# Editing a minibinder against an SRPBCC family protein

The surface this binder covers is a hydrophobic patch where a helix meets several loops, with acidic side chains around its rim. It belongs to an SRPBCC family protein from Sphingomonadales, and the binder has 63 residues. All structures and outcomes here are computational predictions, and none has been measured.

Target sequence: MAVVTLAERIEAPADAVWDYVCWHGVAKLDQYSGGFFRKIEFQGDEPRVGITKTIYPHDGLPISERLESLDLADRTYRYRLTDVGSLPITDYRGYVRVTPAGPAACHLKIECEFTAVEVSEAEWIETWLAMETQLVTEIRRALAG

Starting binder: MEVEAEVEYEDGSRIKRERERFLAADGMPLDLAFILGLPFNRPLYRLVYRAGRIREVRVWEVN

Folding the sequences together gives this model.
């Protein structure tokens, strides 16, 4: 089992970044970025522990996620994949937190735990980091304009 | 769109080139399409990470 963390300072208010990384807000980021995924389907309109969403990538099988904990005051949530689709992993759990760094900046922390299946752990970590780094790049681009 | 990636790599004393195709959003920049294709396409992943010493990766839209 591996644990990987991406932590970035972003020169935008915490609430602005949260708007893109919160449970339902990832769909807004996806739309801004030109469709990282083919579509995202949500259970319900409000975040609540136990709700799910399904991500349909352009290539590969759908991925299902369940919200496992949520603290809106601390802009923090944890989730797990209930269906990994075509990803070469199992036992995936995710963590997202946005912490203010004054009124015009924040720290975004994205973290995961997983077990690699049929692939090198180190190479999958590199792939995960590349994808999450691109997500941060898109957030910076969205908030700069 | 359908995207094709070609990996040029060293295999011992030989240079080899192999290709895999994958799907991406229409109009997506090709470098982004490649990054997003890797986690969801096992043959592409295996080509990129099991091709030995990579010399170059080229990516283009298939027409």
């Amino acid at each position: 089992m591996a644990v990987v963390t991406l932590a970035e300072r972003i020169e935008a208010p915490a609430d602005a970044v949260w708007d893109y990384v919160c449970w339902h807000g990832v769909a807004k980021l996806d739309q801004y970025s030109g469709g990282f995924f083919r579509k995202i389907e949500f259970q319900g309109d409000e975040p609540r522990v136990g709700i799910t969403k399904t991500i349909y990538p352009h290539d590969g099988l759908p991925i299902s996620e369940r919200l496992e904990s949520l603290d809106l005051a601390d802009r923090t949530y944890r989730y797990r994949l209930t269906d990994v689709g075509s990803l070469p992993i199992t036992d995936y759990r995710g963590y997202v937190r946005v912490t203010p760094a004054g009124p015009a900046a924040c720290h975004l922390k994205i973290e995961c735990e997983f077990t690699a299946v049929e692939v090198s752990e180190a190479e999958w970590i590199e792939t995960w980091l590349a994808m999450e780094t691109q997500l941060v790049t898109e957030i910076r681009r969205a908030l700069a304009g | 769109m359908e995207v094709e990636a070609e990996v040029e790599y060293e295999d011992g004393s030989r240079i080899k080139r192999e290709r895999e195709r994958f799907l991406a959003a229409d109009g997506m920049p090709l470098d982004l399409a490649f990054i997003l294709g890797l986690p969801f396409n096992r043959p592409l992943y295996r080509l990129v990470y099991r091709a030995g010493r990579i010399r170059e990766v080229r990516v283009w839209e298939v027409n």

At the start, the binder's first helix lays L32, I35, L36, P39 and F40 against the patch. Its second helix presents R42, Y45 and Y49, and its second strand passes target D59. Each variant is made from the best design so far, the incumbent, and compared with it.

## L36F and N41S

With L36F and N41S, the variant ranks far worse. In the incumbent, binder L36 rests on target F36, and binder N41 hydrogen-bonds to target D59. The variant cannot be placed reliably. Phenylalanine may crowd the site, or serine may be too short to keep the bond.

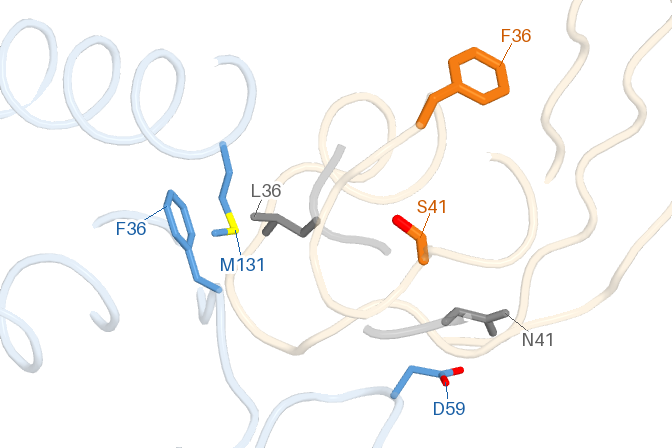
L36F and N41S overlaid on the incumbent's pose near target F36, D59 and M131, with old side chains gray, new ones orange and target residues blue. Dashes in these pictures mark polar contacts in a single prediction; some don't hold up in repeat predictions, and the text doesn't count them.

## A24D and F40D

A24D plus F40D gives a much poorer predicted binder. Binder A24 only grazes target H58, whereas binder F40 nestles among target F37, P57, I63, L87 and M131. No dependable pose emerges. Burying a carboxylate in that greasy pocket is the likelier problem, though the edits are not separated.

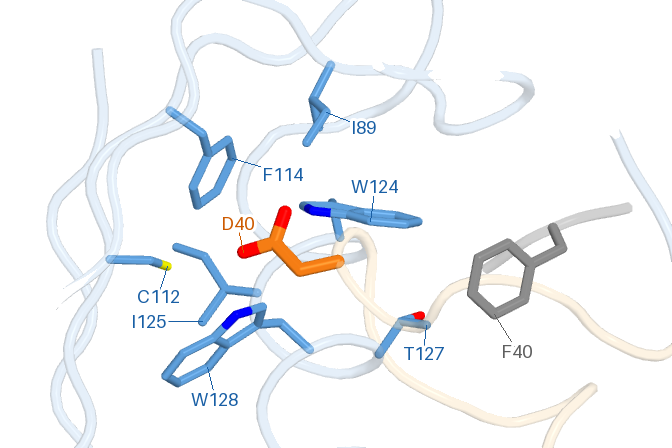
F40D overlaid on the incumbent's pose, with target residues including I89, F114, W124 and W128.

## F40H and R42V

The pair F40H and R42V ranks worse. Histidine keeps only target P57 and L87 of the phenylalanine's partners. Binder R42 lies against target P88 and forms a salt bridge with target E118, while valine merely brushes target S86. Hydrogen bonds to target D59 and E126 also disappear, so the cost may be spread across the interface.

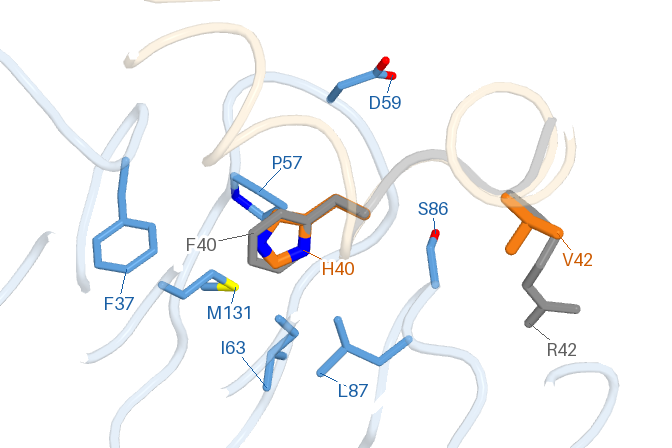
F40H and R42V with target F37, P57, I63, S86 and L87.

## F22H, L23A and Y45F

Together, F22H, L23A and Y45F are predicted to be very harmful. In the incumbent, binder F22 skims target D59, and binder L23 packs and makes a backbone hydrogen bond there. Binder Y45 touches target V119, E123 and W124 and bonds to the W124 backbone. Phenylalanine lacks the hydroxyl for that bond, but with three edits and no trustworthy pose, the cause stays open.

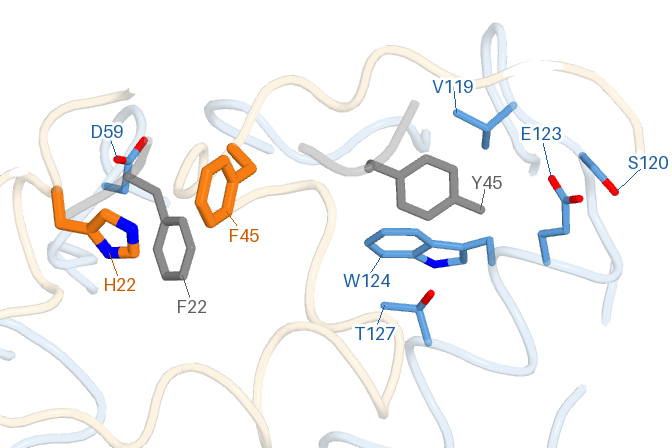
Y45F and F22H overlaid on the incumbent's pose near target D59, V119, E123 and W124.

## A24S, P39E and R46I

The variant carrying A24S, P39E and R46I ranks far worse. Binder A24 is peripheral and R46 has no stable contact, but P39 sits against target W124, T127 and M131. The new placement is uncertain, and a charge facing that largely nonpolar surface is a plausible cause.

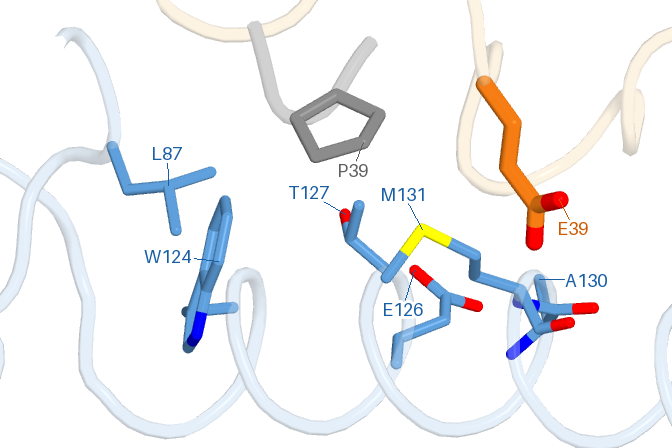
P39E overlaid on the incumbent's pose near target W124, T127 and M131.

## L36N

L36N alone makes a much poorer predicted binder. The leucine leans on target F36, and with asparagine the complex has no convincing arrangement. The two side chains are similar in size, which suggests that this position needs hydrophobic character.

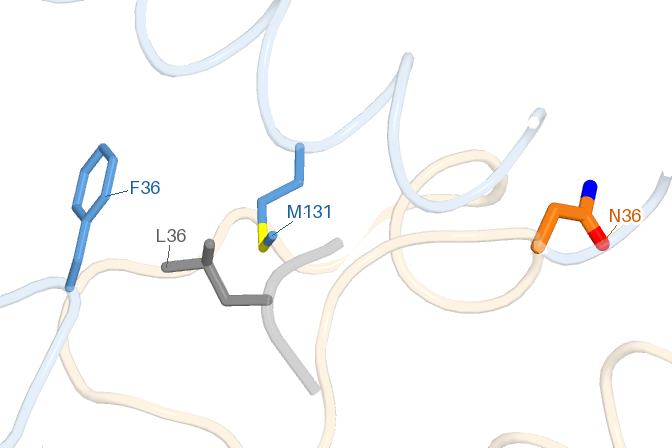
L36N overlaid on the incumbent's pose beside target F36 and M131.

## I35S and L36F

Combining I35S with L36F is predicted to be strongly harmful. Binder I35 covers target A130, next to the L36 contact with target F36, and the variant has no reliable pose. Both variants containing L36F fare badly, hinting at a size limit, although each includes a second edit.

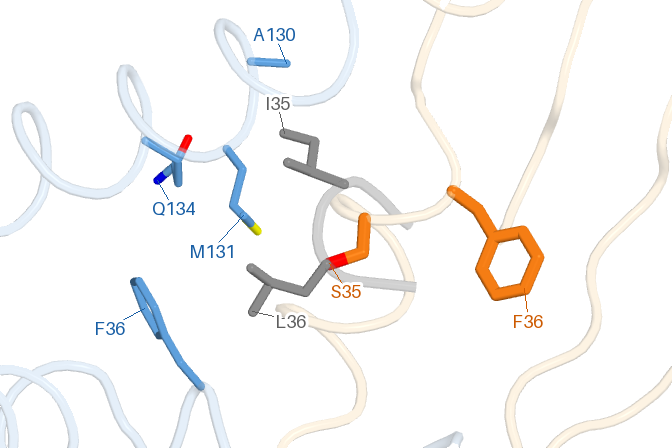
L36F and I35S overlaid on the incumbent's pose near target F36, A130, M131 and Q134.

## P39F and Y49R

P39F with Y49R ranks better, and this variant becomes the incumbent. Phenylalanine keeps proline's contacts with target W124, T127 and M131 and also reaches target L87 and W128, apparently filling spare hydrophobic space. At binder position 49, arginine trades hydrogen bonds to target E126 and T127 for a salt bridge with E126 and a bond to the target E123 backbone. Either edit could contribute.

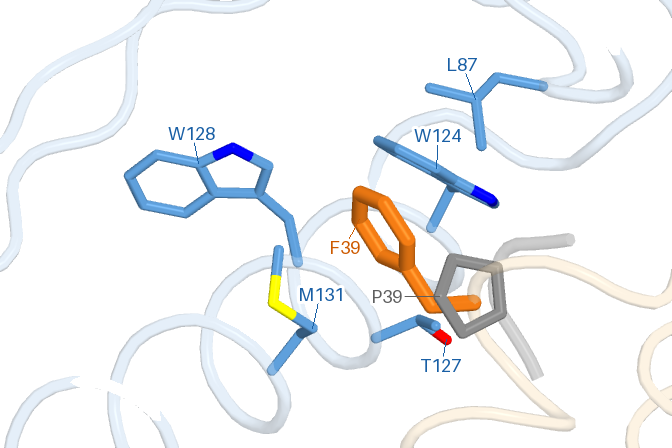
P39F among target L87, W124, T127, W128 and M131.

## A25F

A25F ranks far worse. Binder A25 sits in a loop against target H58. The variant cannot be positioned with confidence, probably because a phenyl ring does not fit where a methyl group does.

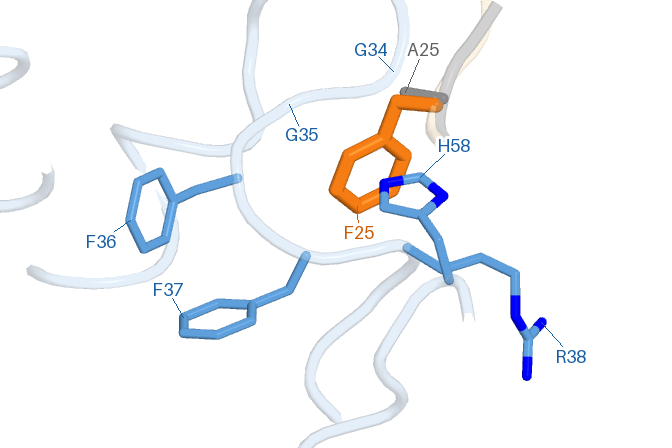
A25F overlaid on the incumbent's pose near target G34, G35, F36 and H58.

## K16R, L23N and R49Y

As a set, K16R, L23N and R49Y are predicted to be helpful, and all three carry forward. Binder position 16 has no lasting target contact before or after. Binder N23 keeps the backbone bond to target D59 and replaces leucine's packing with another hydrogen bond, a sensible match for a carboxylate. The restored Y49 touches target E123 and hydrogen-bonds to target E126 in place of the salt bridge, while binder F40 loses target L87. The gain cannot be assigned to one edit.

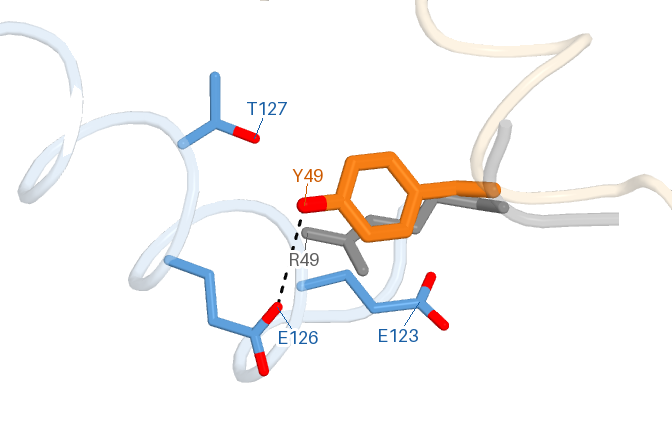
R49Y beside target E123, E126 and T127.

## Y45K and Y49T

Y45K and Y49T yield a poorer predicted binder. Lysine gives up the bond to the target W124 backbone but gains a salt bridge with target E123 and a bond to target T127. Threonine touches target V119 and E123 without bonding to E126, and binder R46 now pairs with target E118. The new charge pairs seemingly do not compensate for removing both tyrosines.

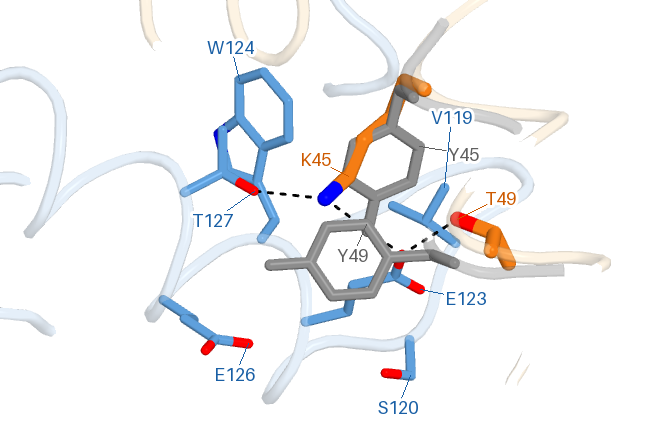
Y45K and Y49T with target V119, E123, W124, E126 and T127.

## D26K, F39R and F40V

With D26K, F39R and F40V, the design ranks far worse. Binder D26 has no steady partner in the incumbent, while F39 and F40 cover the middle of the patch and share target M131. The variant's contacts are unreliable, but making one side chain charged and shrinking the other probably dismantles the hydrophobic core of the interface.

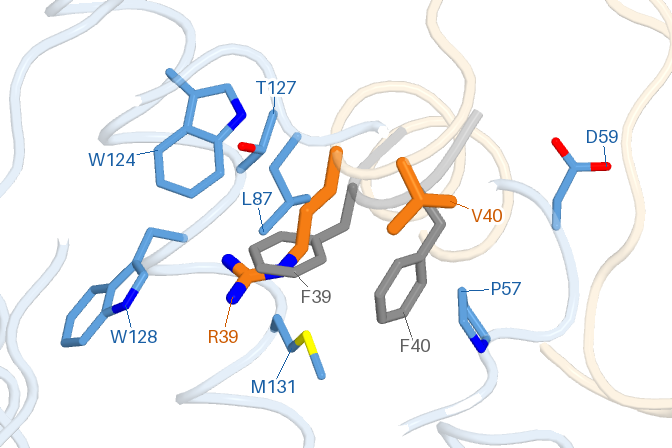
F39R and F40V with target P57, L87, W124, W128 and M131.

## F22Y and M28Q

F22Y plus M28Q is predicted to be very harmful. Binder F22 makes only glancing contact with target D59, as binder M28 does with target G35 and F36. The variant has no credible pose, and such light contacts do not explain so large a drop.

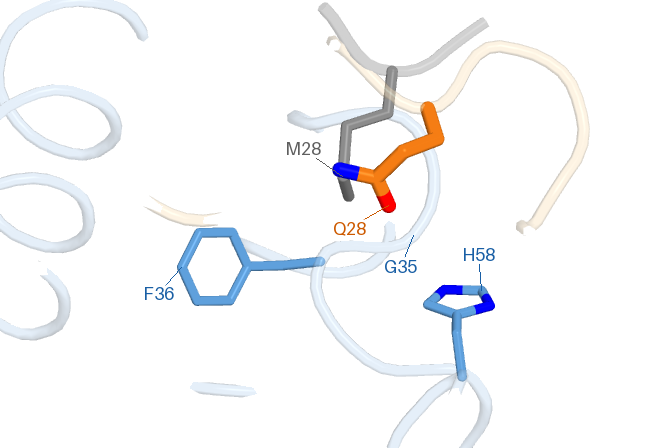
M28Q overlaid on the incumbent's pose near target G35, F36 and H58.

## F39P

The reversion F39P ranks far worse. It removes the ring spanning target L87, W124, T127, W128 and M131, leaving no well-defined complex. This single edit isolates the value of F39 in the incumbent and supports the idea that P39F contributes to the earlier gain.

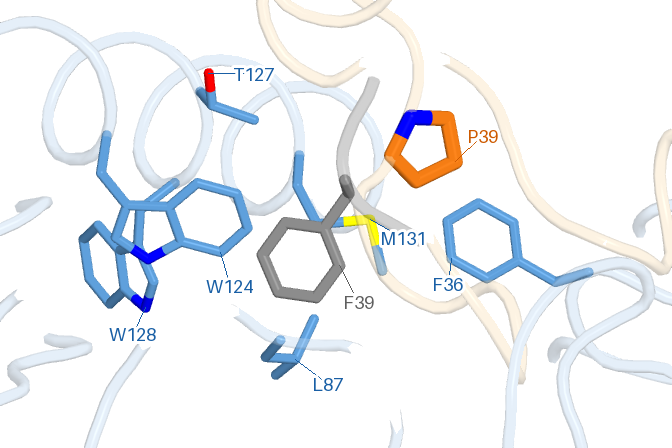
F39P overlaid on the incumbent's pose near target L87, W124, W128 and M131.

## A25H

A25H produces a poorer predicted binder. Histidine keeps the contact with target H58, adds target G34 and G35, and bonds to the G34 backbone. Elsewhere, binder F40 regains target L87 and binder I35 loses target Q134. The added contacts do not account for the decline, but together with A25F it suggests a preference for a small residue.

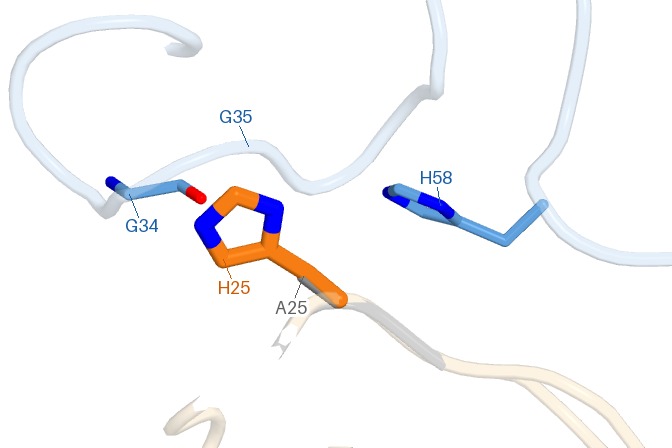
A25H beside target G34, G35 and H58.

## N23L, I35L and Y45R

N23L, I35L and Y45R are predicted to be harmless together, ranking about level, so the incumbent stays. Binder L23 retains only the backbone bond to target D59, and L35 covers target A130 and Q134 as isoleucine does. Binder R45 still lies on target V119 and W124, adds target P88, and bonds to the backbone of target S86 instead of W124. Among other shifts, binder F39 loses target W128, and binder Y49 switches its bond from target E126 to T127. Gains and losses may cancel.

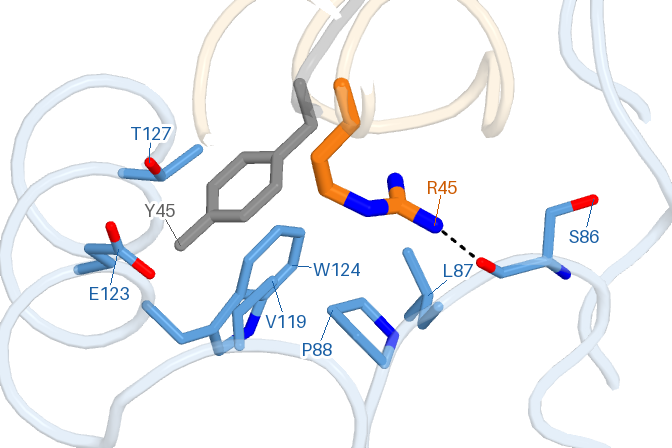
Y45R with target S86, P88, V119 and W124.

## L32V

L32V ranks better and is kept. Valine holds on to target Q134 but releases target F36, which binder M28 now packs against. Binder I35 loses its own contact with Q134. The shorter side chain may let the neighbouring binder loop settle closer to the target.

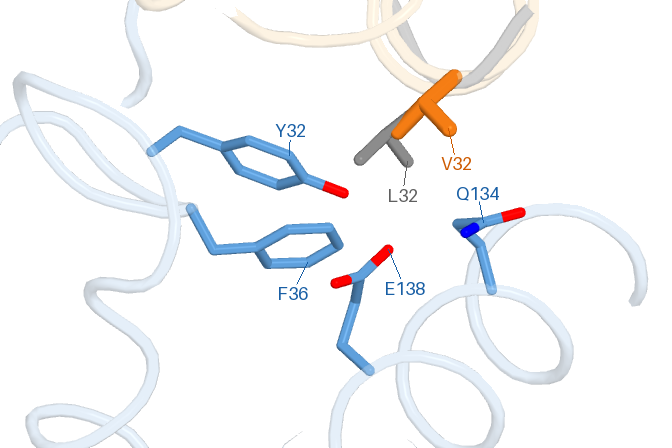
L32V with target Y32, F36, Q134 and E138.

## The final design: K16R, L23N, L32V and P39F

The last incumbent is the best overall. It ranks far better than the start and has a confidently predicted interface.

Final binder: MEVEAEVEYEDGSRIRRERERFNAADGMPLDVAFILGLFFNRPLYRLVYRAGRIREVRVWEVN

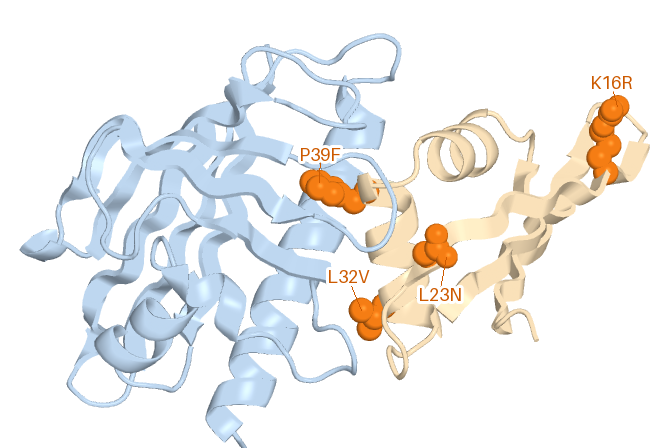
The final complex, with the target pale blue, the binder pale orange and side chains that differ from the start as orange spheres.

## What this target wants

The predictions favor a hydrophobic centre built from binder F39 and F40. The first lies against target W124, W128 and M131, and the second against target F37, P57 and I63. Beside them, leucine suits binder position 36, valine ranks above leucine at 32, and alanine beats both larger residues tried at 25.

Around the rim, the favored design offers polar partners: binder N23 and N41 for target D59, binder R42 for target E118, and binder Y45 and Y49 for the target W124 backbone and E126. These positions are tested only in combinations, so their individual worth is less certain, and arginine can be accommodated at 45 or 49.

The predictions argue against charged or polar residues at binder positions 36, 39 and 40, bulk at 25, and a return to proline at 39. They also counsel care at 22 and 28, where even lightly contacting residues are costly to change together.